Biochemist: The target is the putative bacterial mRNA interferase YoeB: MKRERKRVAIFQPEFREDLRFWGKTERSAAIRVLDLIEAAMRDPLEGPGKPEPLRYLLAGCWSRRVTQEHRLVYRVTDEAIDFLQARYHY

The starting nanobody is: QVQLQESGGGLVQAGGSLRLSCAASAAIRSFSVVGWYRQAPGKERAAAAAALSNGRTYAADSVKGRFTISRDNAKNTVYLQMNSLKPEDTAVYYCAASHGLSDNLPYWGQGTQVTVSS

Backbone model:
């Protein structure tokens, strides 16, 4: 049986601020962000929230939909998933 | 049709600082992302720093804590402050801007040379 790649989760300060914002203002979004983190840790490239690879200046990063207006953005490496933000869209 | 013009490159000793500027012919607030790529001799062009329209910034691990990107929307200019420069920062630095994060091709400047001597 092949072992799946195991990564650590890194929560950057901006991401932690965004999660605190959701916890204070819209608890359902905070729970959604937690659900998306768990989904990204299982499979960073597929799953809920319509994962989309970012390109060019943000190559190596991915986004998933938190709400219609907000995105979870994370960077995927061999060793880690680096959660960068959970607020705002472009 | 958008033009980006870099300036501020040059020769600097290790440990020194430089500030790169990028003047845009279109309003920089209209771009979802603006930033800087660099290309060292014999290497692929790689993103160094990016600023998003929401005010968030990102930097490559190799320059994190040393390089700071900023926008000045009133002057229609993007800046890259480079501190604690190392010889490995020697590269041509290109300003770039894009209307999207995933499906738009970026606009590019012509590049400005930064050379860091040891």

Structural biologist: Every structure and outcome here comes from computation, not from measured binding.

Biochemist: Numbering each chain sequentially, the first candidate has L to Y at position 52 in CDR2 and S to R at position 102 in CDR3. L52 rests on target L58, and S102 hydrogen-bonds to target E52. Is it worth pursuing?

Structural biologist: No, predicted binding is far worse, with no reliable pose. Both side chains grow, so crowding is plausible, but neither can be singled out.

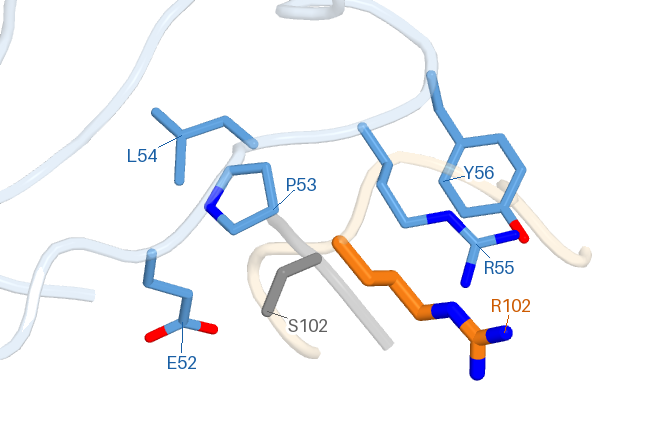
S to R at position 102 near target E52 and R55, overlaid on the parent's pose, with the old side chain gray, the new orange and the target blue. These views use one predicted model apiece and draw its polar contacts as dashes; the description keeps to bonds found in a majority of the models.

Biochemist: Assess whether N to D at position 104 damages binding. This CDR3 asparagine grazes target Y56.

Structural biologist: It does; predicted binding suffers, and the placement becomes uncertain. So light a contact doesn't explain the loss.

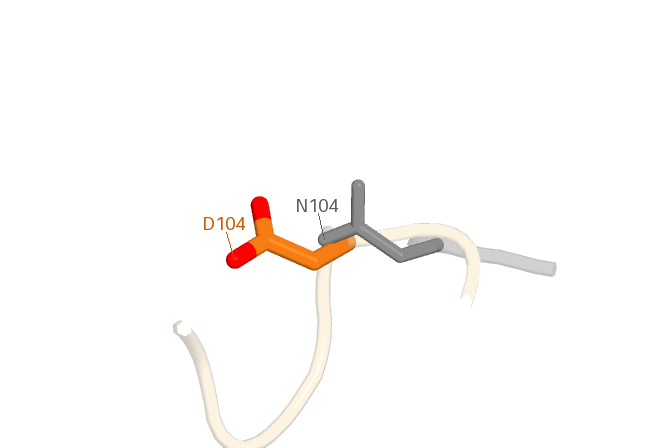
N to D at position 104, with no target residue close enough to show.

Biochemist: Take G to H at position 35 in CDR1, with L to F at position 105 in CDR3. G35 brushes target L57, and L105 lies against target Y56. Do they help or harm?

Structural biologist: They harm predicted binding, leaving no dependable pose. Either new ring might be too bulky.

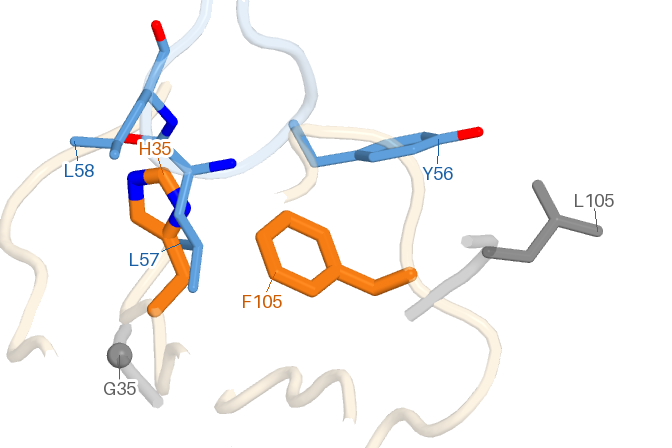
G to H at position 35 and L to F at position 105, overlaid near target Y56 and L57.

Biochemist: What's the outcome of L to R at position 101? That CDR3 leucine nestles against target L54 and L58.

Structural biologist: A large predicted reduction, without a convincing pose. A charged side chain probably suits those greasy neighbors poorly.

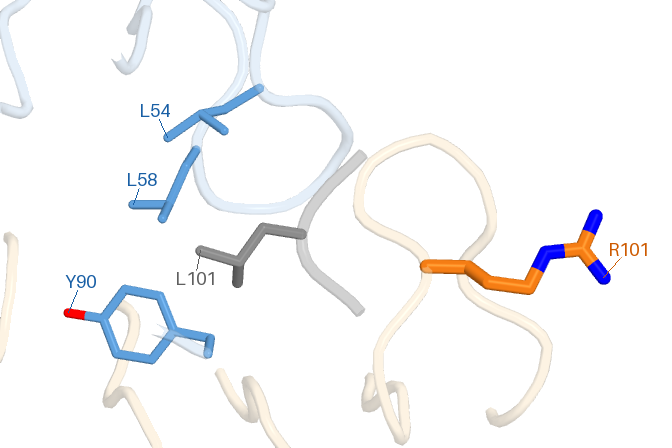
L to R at position 101, overlaid near target L54 and L58.

Biochemist: Does S to Y at position 102, with P to L at position 106, loosen the hold? The serine bonds to target E52, and the proline sits against target Y56.

Structural biologist: Yes, the predicted hold is greatly reduced, and no clear pose emerges. Tyrosine may not fit, or CDR3 may need proline's rigidity.

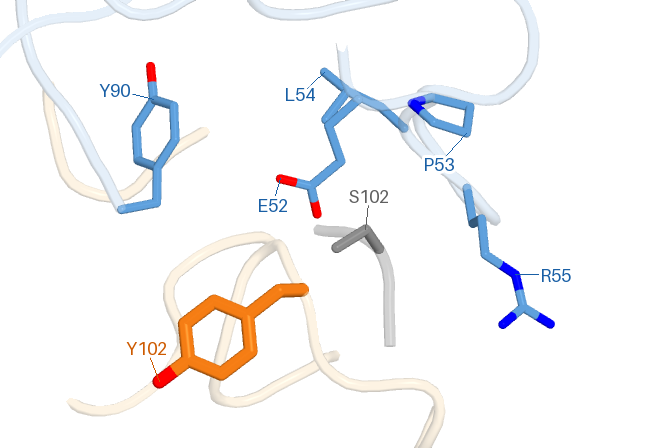
S to Y at position 102, overlaid near target E52 and R55.

Biochemist: Is G to A at position 35, with S to I at position 102, worth pursuing? The glycine skims target L57, and the serine has its bond to target E52.

Structural biologist: No, it's predicted to bind far worse, with its placement unresolved. Isoleucine cannot make that bond, though alanine may share the blame.

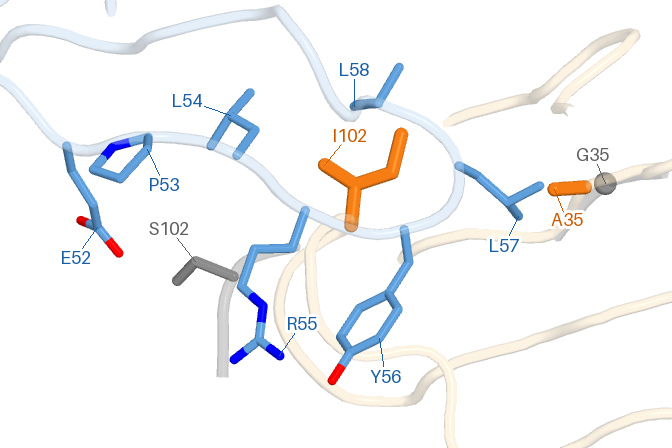
S to I at position 102 and G to A at position 35, overlaid near target E52 and L57.

Biochemist: Assess Y to H at position 58 in CDR2, with D to E at position 103 in CDR3. Y58 leans on target L58, and D103 just reaches target R55. Any damage?

Structural biologist: Yes, modelled binding suffers, and the pose is unreliable. Histidine offers less nonpolar surface, but glutamate's extra length could also matter.

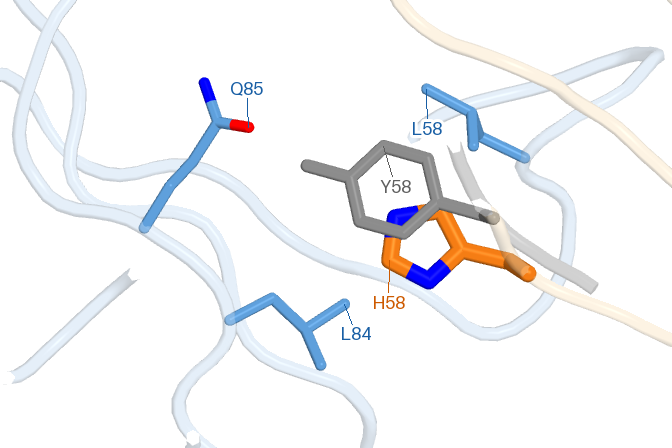
Y to H at position 58, near target L58 and L84.

Biochemist: Tell me plainly whether L to W at position 52 helps or harms. The leucine touches target L58.

Structural biologist: It harms predicted binding severely, giving no trustworthy pose. Together with the tyrosine candidate, this suggests there's little room for a ring.

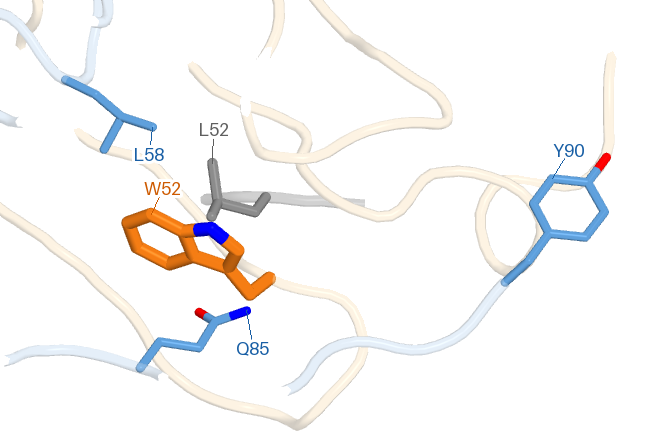
L to W at position 52, near target L58 and Q85.

Biochemist: What comes of V to L at position 34 in CDR1, with S to G at position 53 in CDR2? V34 grazes target L57, while S53 has no consistent partner.

Structural biologist: A reduction in predicted binding, and an uncertain pose. The contacts don't say why.

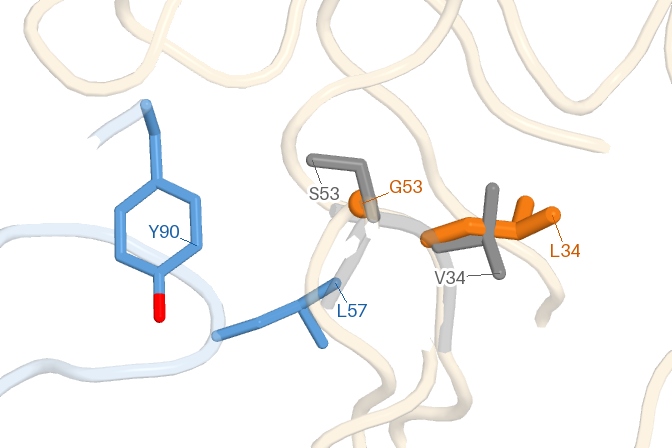
V to L at position 34 and S to G at position 53, overlaid near target L57 and Y90.

Biochemist: Does L to I at position 52, with Y to T at position 58, weaken the hold? Both original residues rest on target L58.

Structural biologist: No, the predicted hold is about the same, so the parent stays. The binder shifts: I52 has no regular contact, T58 meets target L57, and D103 forms a salt bridge with target R55. Gains and losses may cancel.

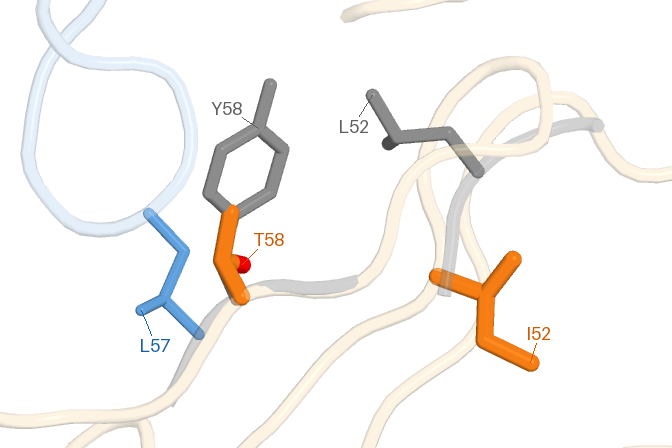
Y to T at position 58 and L to I at position 52, with target L57 and the parent overlaid on the new pose.

Biochemist: Is S to D at position 102 worth pursuing? Again, the serine hydrogen-bonds to target E52.

Structural biologist: Yes, it's predicted to bind far better and becomes the parent. D102 only brushes target E52, L54, R55 and S63, while binder R56 gains a hydrogen bond to target Q12. A short acid may suit the nearby target arginine better than the bulkier residues tried, but such faint contacts don't fully explain the gain.

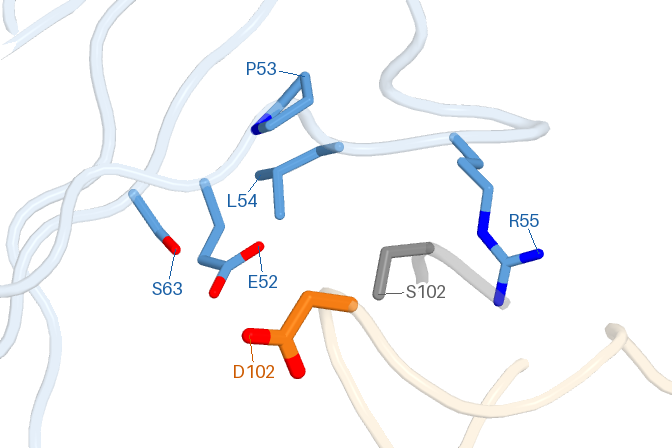
S to D at position 102, near target E52, R55 and S63.

Biochemist: Assess whether Y to R at position 58 damages binding. In this parent, tyrosine contacts target L58 and C61 and hydrogen-bonds to the target's L57 backbone.

Structural biologist: It does; predicted binding suffers. Arginine keeps the backbone bond, but the pose shifts and binder V33 leaves target L57 and L58. New hydrogen bonds elsewhere apparently don't repay the lost packing.

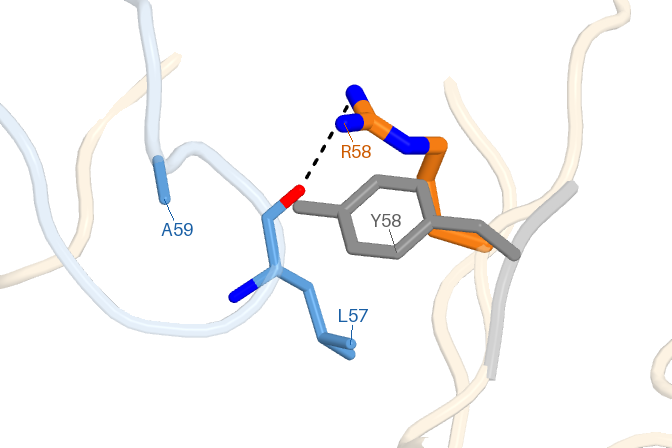
Y to R at position 58 near target L57 and A59, with the parent overlaid on the new pose.

Biochemist: Now pair Y to R at position 58 with L to E at position 105. Y58 has those same contacts, and L105 lies against target Y56. Help or harm?

Structural biologist: It helps predicted binding, and both substitutions carry forward. E105 still lies against target Y56, and D103 gains a salt bridge to target R55. R58 touches target C61, though near the like charge of target R75. Since arginine alone loses ground, glutamate makes the difference in this pairing, perhaps by drawing CDR3 toward target R55.

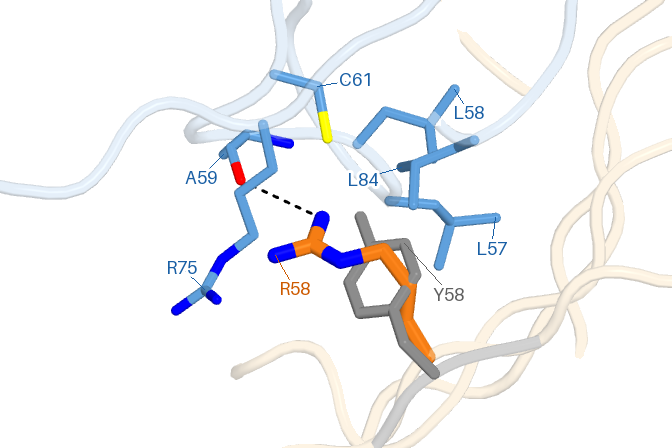
Y to R at position 58, near target C61 and R75.

Biochemist: What's the outcome of G to Y at position 55 with R to K at position 56, both in CDR2? G55 skims target E14. R56 contacts target L84, hydrogen-bonds to target Q12 and forms a salt bridge with target E14.

Structural biologist: A large predicted reduction. Neither new residue keeps a stable contact, and binder S53 loses its bonds to target Q85 and H89. Replacing flexible glycine may distort the loop, although lysine could contribute.

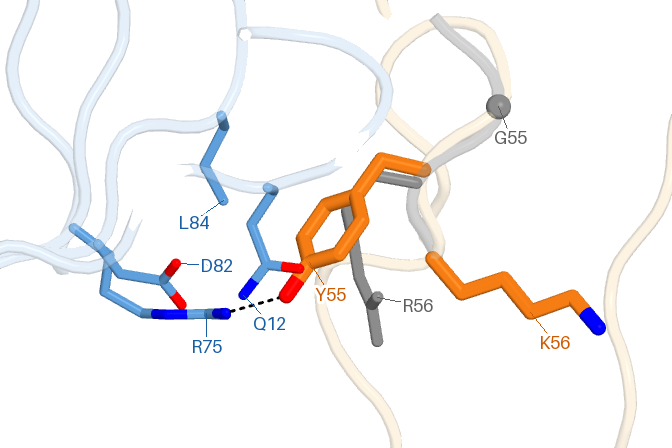
G to Y at position 55 and R to K at position 56 near target Q12 and L84, with the parent overlaid on the new pose.

Biochemist: Does A to M at position 50 in CDR2, with R to Y at position 56, reduce the hold? A50 touches target L57, and R56 engages target Q12, E14 and L84.

Structural biologist: No, the predicted hold becomes firmer, making this the parent. M50 spans target L57 and L58. Binder Y56 covers the arginine's three partners without its hydrogen bond or salt bridge. Added nonpolar packing may compensate, but neither substitution is isolated.

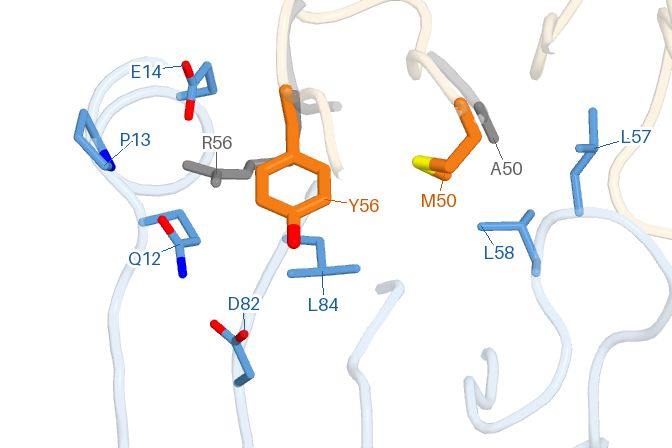
A to M at position 50 and R to Y at position 56, near target L57, L58, Q12 and E14.

Biochemist: Is G to T at position 55, with R to K at position 58, worth pursuing? G55 brushes target E14, and R58 lies against target R75.

Structural biologist: No, predicted binding is far worse. T55 hydrogen-bonds to target E14 and K58 meets target L57, but the binder shifts, and its framework Y37 loses hydrogen bonds to the target's Y56 and L57 backbone. Glycine may again matter, though it never changes alone.

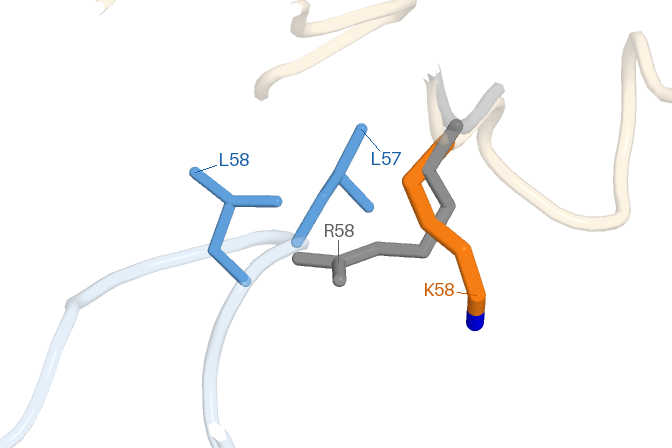
R to K at position 58 near target L57 and L58, with the parent overlaid on the new pose.

Biochemist: Which design is best overall?

Structural biologist: The current parent, with M50, Y56, R58, D102 and E105. Its interface is confidently modelled, and its predicted binding far exceeds the start's. Its sequence is: QVQLQESGGGLVQAGGSLRLSCAASAAIRSFSVVGWYRQAPGKERAAAAMALSNGYTRAADSVKGRFTISRDNAKNTVYLQMNSLKPEDTAVYYCAASHGLDDNEPYWGQGTQVTVSS

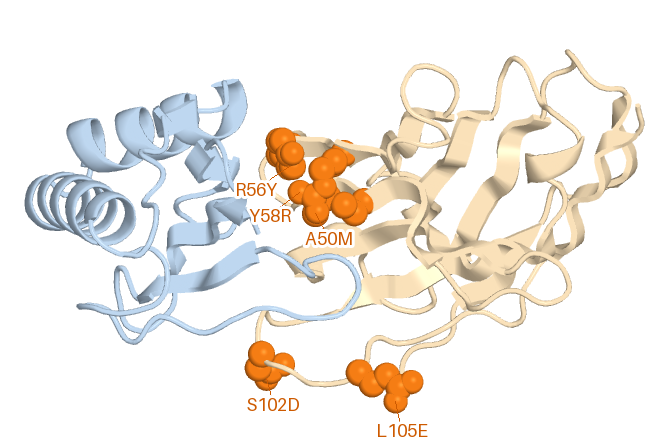
The final complex, with the target pale blue, the binder pale orange and the changed side chains as orange spheres.

Biochemist: What does this target want from a binder?

Structural biologist: The predictions favor nonpolar cover for its leucines: binder V33 and M50 on target L57 and L58, L52 on target L58 and L84, and L101 on target L54. Binder Y37 bonds to the target backbone, polar S53 and N54 bond around target Q85, and binder Y56 covers target Q12, E14 and L84. In CDR3, they favor aspartate at 102, with E105 and P106 against target Y56. Arginine at 58 is supported only alongside E105.

They disfavor rings at 52 and arginine at 101. Less certainly, because those substitutions come in pairs, they argue against bulk at 102 and replacing the glycines at 35 and 55.